# Nanobody substitutions against a Halieaceae HPt domain

The target is an HPt domain-containing protein from Halieaceae, and the sequence used may represent just one domain of it.

Target sequence: MILGKFRAEIAGDIAALGELAASGDPEPIRALAHRLKGTCSNAQAMPISNVAKLLQTAMAAGDMSQAPGLINALQLERESLEQYLADKGL

The binder was a 118-residue nanobody (VHH), numbered here sequentially rather than by an antibody scheme.

Starting sequence: QVQLQESGGGLVQAGGSLRLSCAASGSTIRFATVGWYRQAPGKEREFVAAISYDGGTNYADSVKGRFTISRDNAKNTVYLQMNSLKPEDTAVYYCAVIGGYGGRAAYWGQGTQVTVSS

Backbone model:
Amino acid sequence: MILGKFRAEIAGDIAALGELAASGDPEPIRALAHRLKGTCSNAQAMPISNVAKLLQTAMAAGDMSQAPGLINALQLERESLEQYLADKGL
Amino acid sequence: QVQLQESGGGLVQAGGSLRLSCAASGSTIRFATVGWYRQAPGKEREFVAAISYDGGTNYADSVKGRFTISRDNAKNTVYLQMNSLKPEDTAVYYCAVIGGYGGRAAYWGQGTQVTVSS
């Protein structure tokens, strides 16, 4: 159950980032990206954590132009994690 | 959804050079790891080279020193410079976006033929 809660939390956070990107305000995105980075780092999900760090950094600089691409990269890494876990029977 | 299109393949004599391009559309690949794979007739698809978002590169032993992968984020494109080509480099070359978990390719191009004659 702990793994399932983590996976649902990541999916929810990335979906929320997609919605926040429409607002044009980098600070809510930065804050959520920071939390996602920490959550994934603690769970040793480093590919997702590394992309979340890039998003956090870009939003801290106010560069909204990078948000769509970085959120897509988060989704790609979440899908990669899901496929990896499926290959392991999880 | 990213779509990948390879180009630059063709016929070349042994010792020659080719430059392959992998142009992405639909989404940026600036933050992705992109790789090149190849498949010769009757063989399994094999890894050739990859470039990560931060510029780190990795090469199959069979191509080290001869092939160079690079990226141009402004053009949303990844390149494979292939020098000192050998007949055994003959294959269909594919680019792919590679996910971080298990090195699994998530999106594939349609491929470009490279033929190296002796």

The site was mostly helical. Target Ala45, Pro47, Ile48, Glu77, Ser80, Leu81 and Tyr84 formed a pocket, with Leu76 and Asp87 nearby, all met by the binder's CDR3. CDR1 lay against target Gly69, Leu70 and Asn72, and CDR2 against Leu54.

All structures and binding outcomes here were predicted by computation, and none was measured. Each trial modified the baseline, meaning the best design up to that point.

## Trial 1: Phe31Tyr, Tyr53Asn and Gly100Asn

Binder Phe31 (CDR1) packed on target Gly69 and Leu70, Tyr53 (CDR2) rested on Leu54, and the Gly100 backbone (CDR3) hydrogen-bonded to Glu77. Relative to the baseline, these substitutions made the predicted interaction much weaker. The variant could not be placed reliably. Added polarity at hydrophobic contacts may have hurt, but no single change could be blamed.

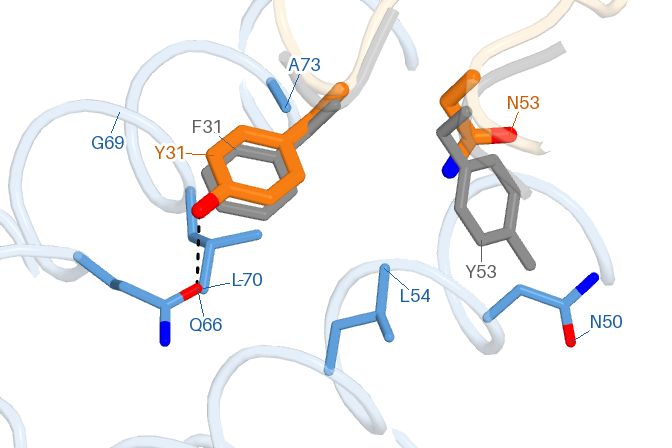
Phe31Tyr and Tyr53Asn near target Leu54, Gly69 and Leu70, with old side chains gray, new ones orange and target residues blue. The close-ups each come from a single predicted structure, whose polar contacts are dashed; the text follows the consensus of the predictions, so the two can differ.

## Trial 2: Tyr101Trp

Binder Tyr101 in CDR3 touched all seven pocket residues. Its side chain hydrogen-bonded to the backbone of target Ala45 and Ile48, and its own backbone to Ser80. Tyr101Trp was predicted to be a setback. Tryptophan bonded to the Glu77 backbone but lost both side-chain bonds and the packing on Ile48 and Glu77. The larger ring probably fitted less well.

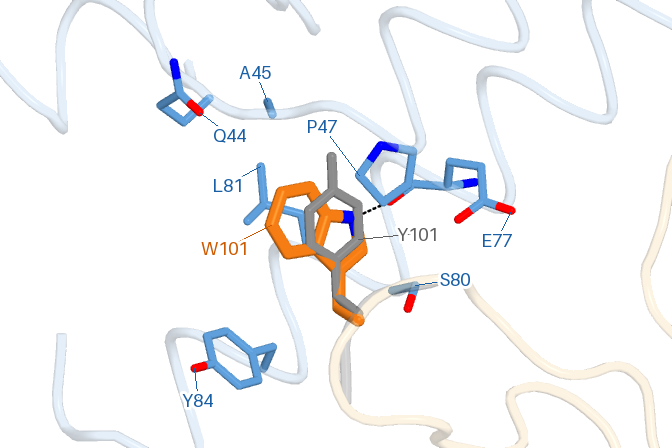
Tyr101Trp among target Ala45, Pro47, Glu77, Ser80, Leu81 and Tyr84.

## Trial 3: Gly99Tyr, Gly100Tyr and Arg104Tyr

In CDR3, Gly99 grazed target Leu76, Glu77 and Ser80, Gly100 bonded to Glu77, and Arg104 packed on Gln83 and formed a salt bridge with Asp87. With three tyrosines substituted, the binder was expected to bind far less readily. No dependable pose emerged. Crowding and the lost charge were both plausible causes.

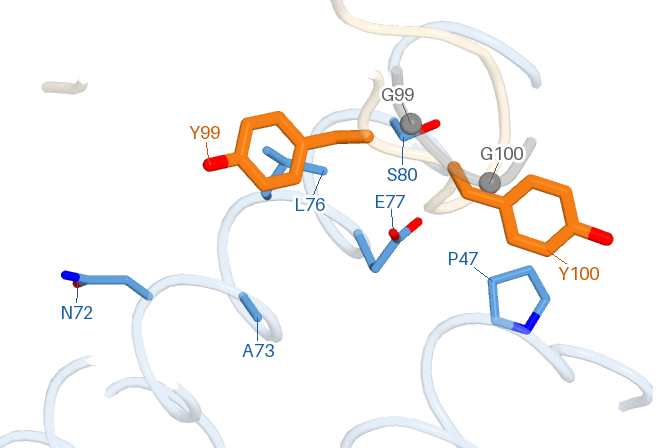
Gly99Tyr and Gly100Tyr laid onto the baseline pose, near target Leu76, Glu77 and Ser80.

## Trial 4: Ala32Asn

Binder Ala32 in CDR1 had no consistent target contact. Following Ala32Asn, predicted binding was enhanced, and the substitution was carried forward. Asparagine only brushed target Ala73 and Leu76, while binder Ala106 gained packing on Leu76. The benefit may have come indirectly, through how the loops settled against the helix.

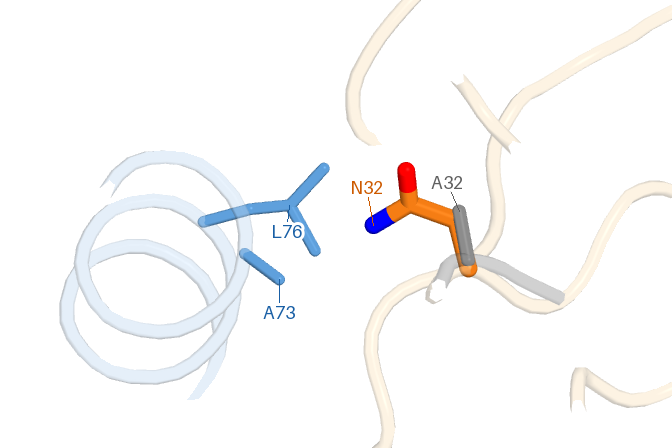
Ala32Asn beside target Ala73 and Leu76.

## Trial 5: Gly99Thr

Binder Gly99 lay lightly against target Leu76, Glu77 and Ser80. Relative to the baseline, Gly99Thr made the modelled interaction much weaker. The complex had no trustworthy arrangement. Threonine branches close to the backbone, and there may have been no room for it.

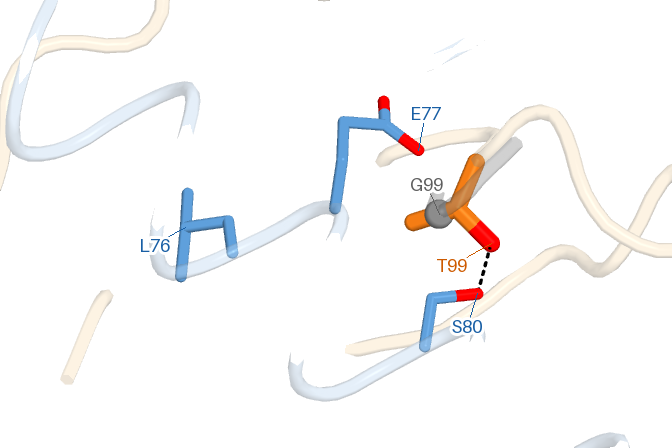
Gly99Thr near target Leu76, Glu77 and Ser80.

## Trial 6: Gly99Arg

This substitution placed a long, positive side chain at the same glycine, which skimmed target Glu77. Gly99Arg was predicted to be a major setback. No reliable pose was found, despite the nearby acid. As with threonine, space or backbone shape seemed the likely constraint.

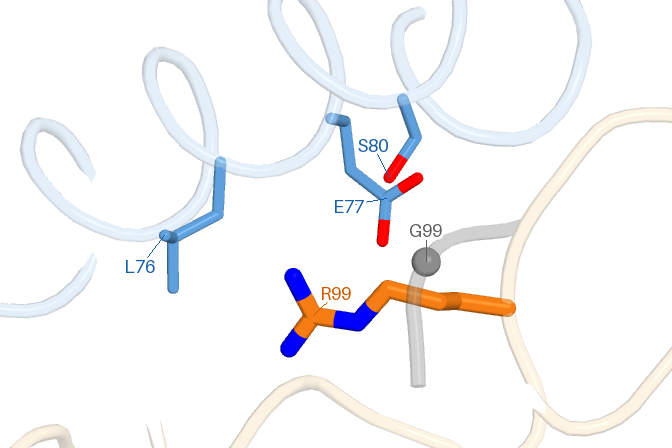
Gly99Arg near target Leu76, Glu77 and Ser80.

## Trial 7: Gly100Arg

In this baseline, the binder's Gly100 backbone hydrogen-bonded to both target Glu77 and Ser80. With Gly100Arg, the binder was predicted to bind far less readily. Arginine packed on Pro47 and Glu77 and kept the Glu77 bond, but formed no salt bridge. The Ser80 bond disappeared, as did binder Tyr101's bond to Ile48, suggesting that the loop had been displaced.

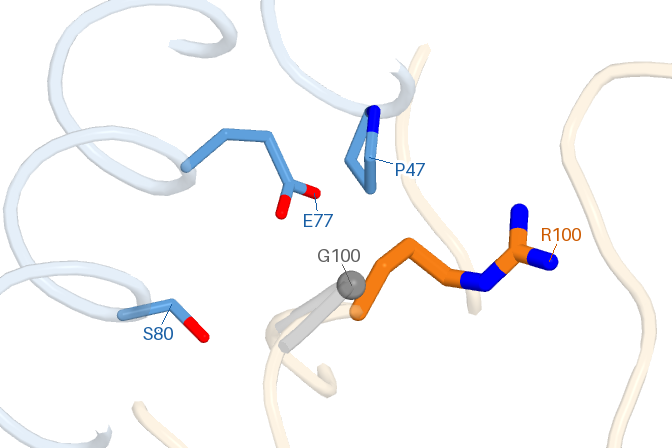
Gly100Arg with target Pro47, Glu77 and Ser80.

## Trial 8: Gly102Pro

Binder Gly102 in CDR3 made only glancing contact with target Tyr84. Following Gly102Pro, computed binding was reduced. Proline packed on Tyr84, but binder Gly100 lost its Ser80 bond, and Tyr101 lost its Ala45 packing and Ile48 bond. Replacing the flexible glycine probably distorted the turn.

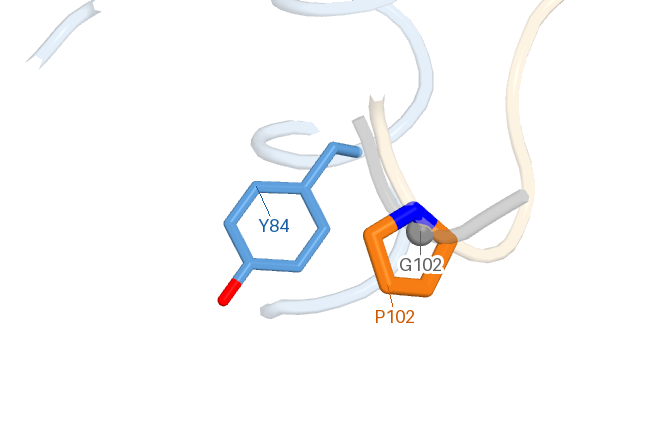
Gly102Pro beside target Tyr84.

## Trial 9: Arg104Gly

Binder Arg104 lay on target Gln83 and paired with Asp87. Relative to the baseline, Arg104Gly made the predicted interaction much weaker. The binder's position became uncertain. Losing the salt bridge was a likely cause, although another glycine could also have loosened CDR3.

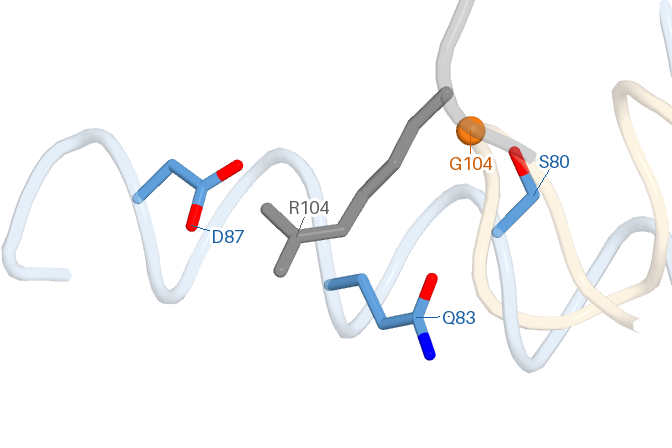
Arg104Gly laid onto the baseline pose, near target Ser80, Gln83 and Asp87.

## Trial 10: Gly102Ile

Binder Gly102, at the edge of target Tyr84, was replaced with a branched hydrophobic residue. Gly102Ile was predicted to be a large setback. Isoleucine packed on Tyr84, while binder Tyr101 lost its packing on Glu77. As with proline, the new contact apparently came at the expense of the neighbouring ring's fit.

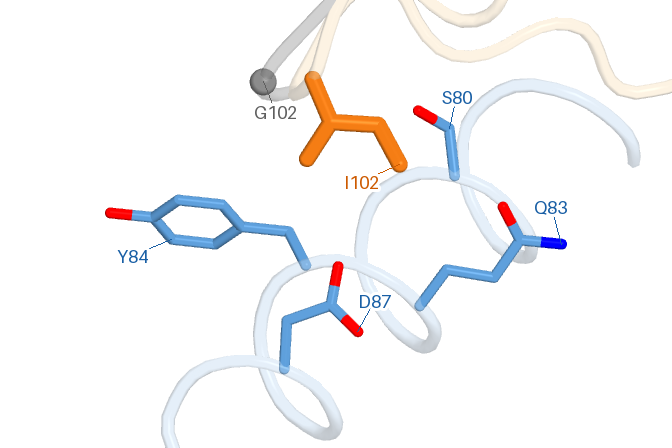
Gly102Ile near target Ser80, Gln83, Tyr84 and Asp87.

## Trial 11: Phe31Gln

Binder Phe31 packed on target Gln66, Gly69 and Leu70 in this baseline. With Phe31Gln, the binder was expected to bind much less readily. No convincing complex resulted. A glycine leaves a flat patch on a helix, which an aromatic ring probably covered better than a flexible, polar side chain could.

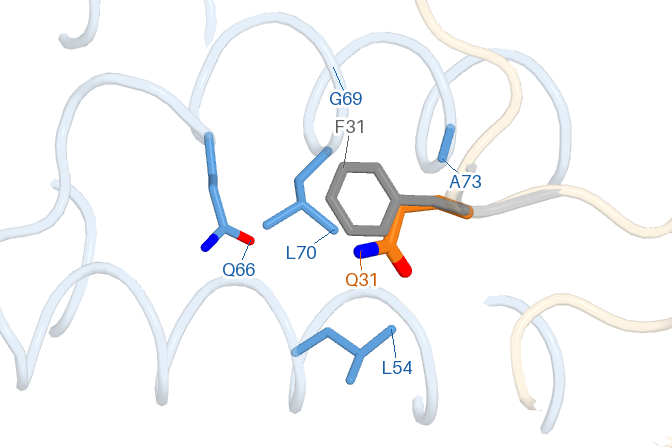
Phe31Gln laid onto the baseline pose, near target Gln66, Gly69 and Leu70.

## Trial 12: Gly99Asn

Here a small polar residue replaced binder Gly99, which just reached target Leu76, Glu77 and Ser80. Following Gly99Asn, predicted binding was sharply reduced. The pose was again unresolved. Three different side chains had now fared alike, pointing to a need for glycine's small size or backbone freedom.

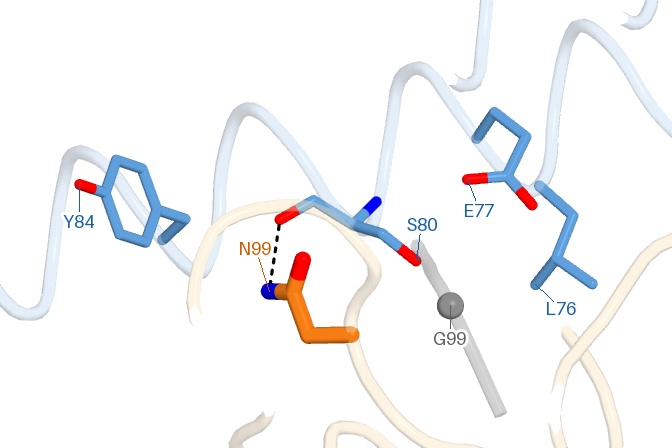
Gly99Asn near target Leu76, Glu77, Ser80 and Tyr84.

## Trial 13: Val97Trp

Binder Val97, at the base of CDR3, packed on target Leu76. Relative to the baseline, Val97Trp made the computed interaction far weaker. The variant had no dependable placement. Tryptophan was probably too bulky for a space that valine already served.

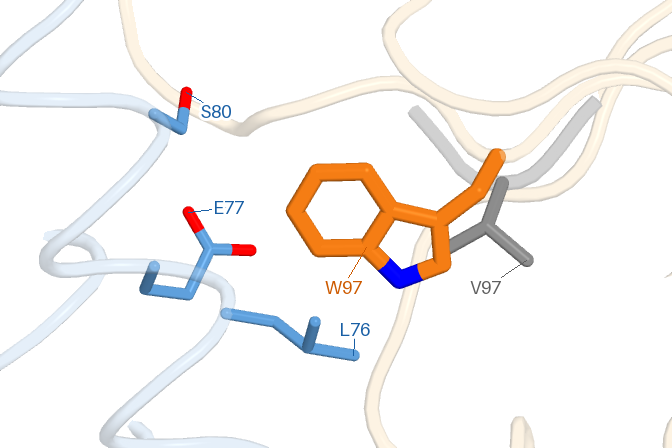
Val97Trp near target Leu76, Glu77 and Ser80.

## Trial 14: Tyr101Ile

Binder Tyr101 filled the pocket between target Pro47, Ile48, Leu81 and Tyr84. Tyr101Ile was predicted to be a severe setback. No credible pose remained. Isoleucine is hydrophobic but shorter and branched, and it likely lacked the reach and flat face of a ring.

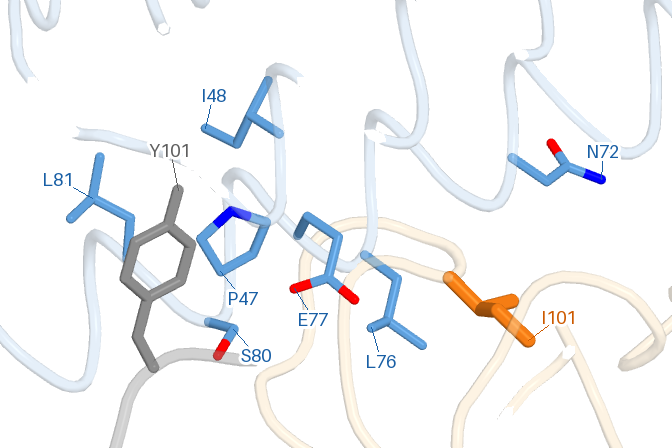
Tyr101Ile laid onto the baseline pose, near target Pro47, Ile48, Glu77, Ser80 and Leu81.

## Trial 15: Ala106Arg

Binder Ala106 in CDR3 rested on target Leu76. With Ala106Arg, the binder was predicted to bind less readily. Arginine left Leu76 for Glu79, forming a salt bridge, packing and a bond to its backbone. Binder Tyr107 also bonded to Glu79. These polar contacts, which compete with water, may not have repaid the lost hydrophobic one.

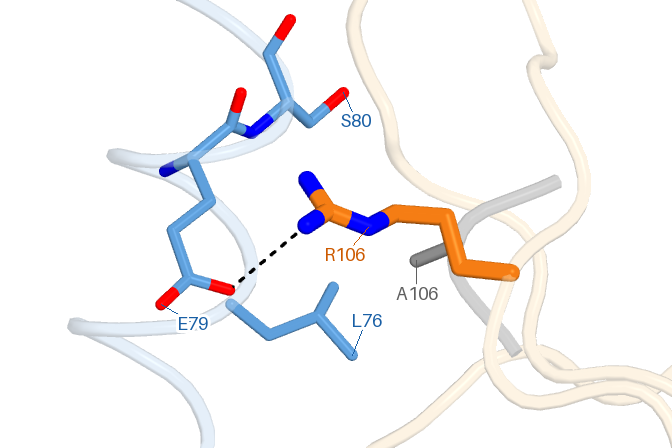
Ala106Arg with target Leu76, Glu79 and Ser80.

## Trial 16: Tyr101Phe

This substitution removed the hydroxyl through which binder Tyr101 bonded to the backbone of target Ala45 and Ile48. Following Tyr101Phe, predicted binding was enhanced, and the variant became the baseline. Phenylalanine kept all seven packing partners and the backbone bond to Ser80. Alongside the tryptophan and isoleucine results, this suggested that ring shape mattered most, and that burying the hydroxyl cost more than its bonds returned.

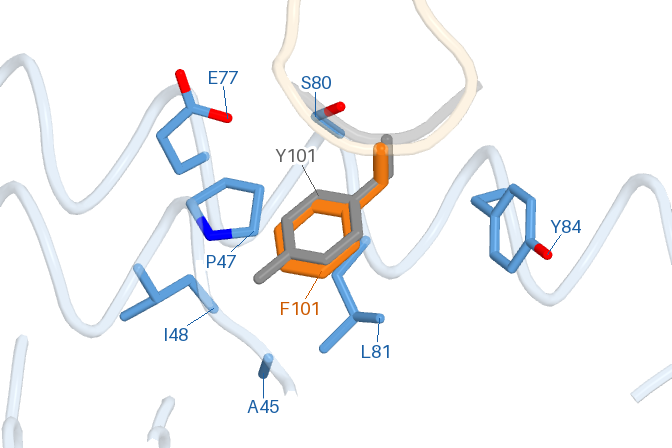
Tyr101Phe among target Ala45, Pro47, Ile48, Glu77, Ser80, Leu81 and Tyr84.

## Trial 17: Arg30Glu

Binder Arg30 in CDR1 only grazed target Gln66. Relative to the baseline, Arg30Glu made the predicted interaction neither appreciably stronger nor weaker, and the baseline stayed. Glutamate had no steady contact, so this position was probably too peripheral for its charge to matter.

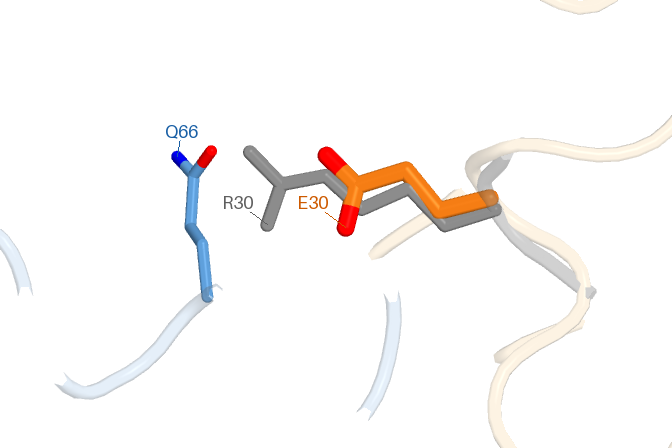
Arg30Glu near target Gln66.

## Trial 18: Arg30Glu, Gly103Asn and Ala106Leu

Binder Arg30 brushed target Gln66, Gly103 in CDR3 had no regular partner, and Ala106 packed on Leu76. The combination was predicted to be an improvement and was kept. Leu106 packed on both Leu76 and Ser80, whereas Glu30 and Asn103 made no steady contacts. Binder Tyr107 gained a hydrogen bond to Glu79, and Ser27 lost one to Asn72. Leucine's broader packing was a plausible explanation, but neither it nor Gly103Asn was tested alone.

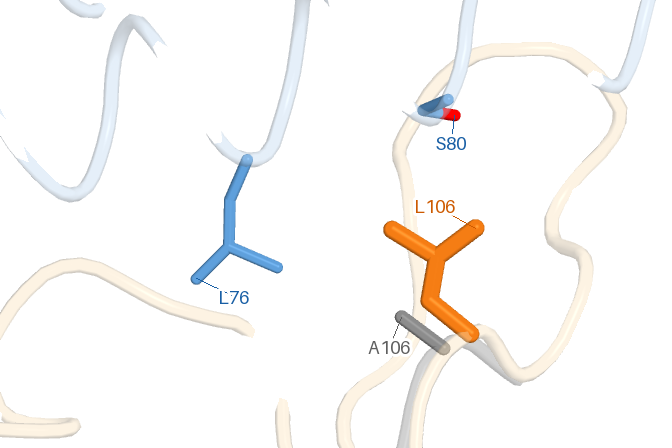
Ala106Leu beside target Leu76 and Ser80.

## The resulting design

The best design came from trial 18 and carried Arg30Glu, Ala32Asn, Tyr101Phe, Gly103Asn and Ala106Leu. It was predicted to bind far better than the starting nanobody, with a confidently modelled interface.

Final sequence: QVQLQESGGGLVQAGGSLRLSCAASGSTIEFNTVGWYRQAPGKEREFVAAISYDGGTNYADSVKGRFTISRDNAKNTVYLQMNSLKPEDTAVYYCAVIGGFGNRALYWGQGTQVTVSS

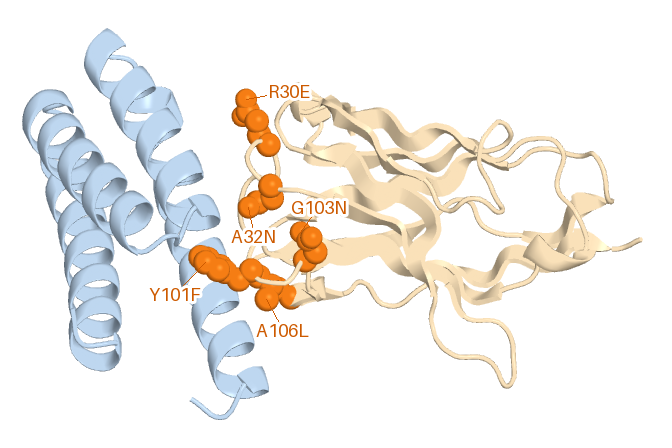
The final complex, with the target pale blue, the binder pale orange and side chains that differ from the start as orange spheres.

## What this target wants from a binder

The predictions favored a six-membered aromatic ring at binder position 101, in the pocket lined by target Pro47, Ile48, Leu81 and Tyr84. Phenylalanine did best, ahead of tyrosine, tryptophan and isoleucine. They also favored glycines at 99, 100 and 102, which probably let the loop seat that ring and bond through its backbone to target Glu77 and Ser80.

Around target Leu76, the favored binder residues were Val97, Tyr107 and an aliphatic residue at 106, with Asn32 at the margin. Arg104 opposite target Asp87 and Phe31 over Gly69 and Leu70 both appeared worth keeping. Binder Tyr53 stayed on Leu54 but was never varied alone, and position 30 tolerated either charge.

The predictions argued against side chains at those three glycines, a bulky ring at 97, glutamine at 31, and trading packing on target Leu76 for a salt bridge to Glu79.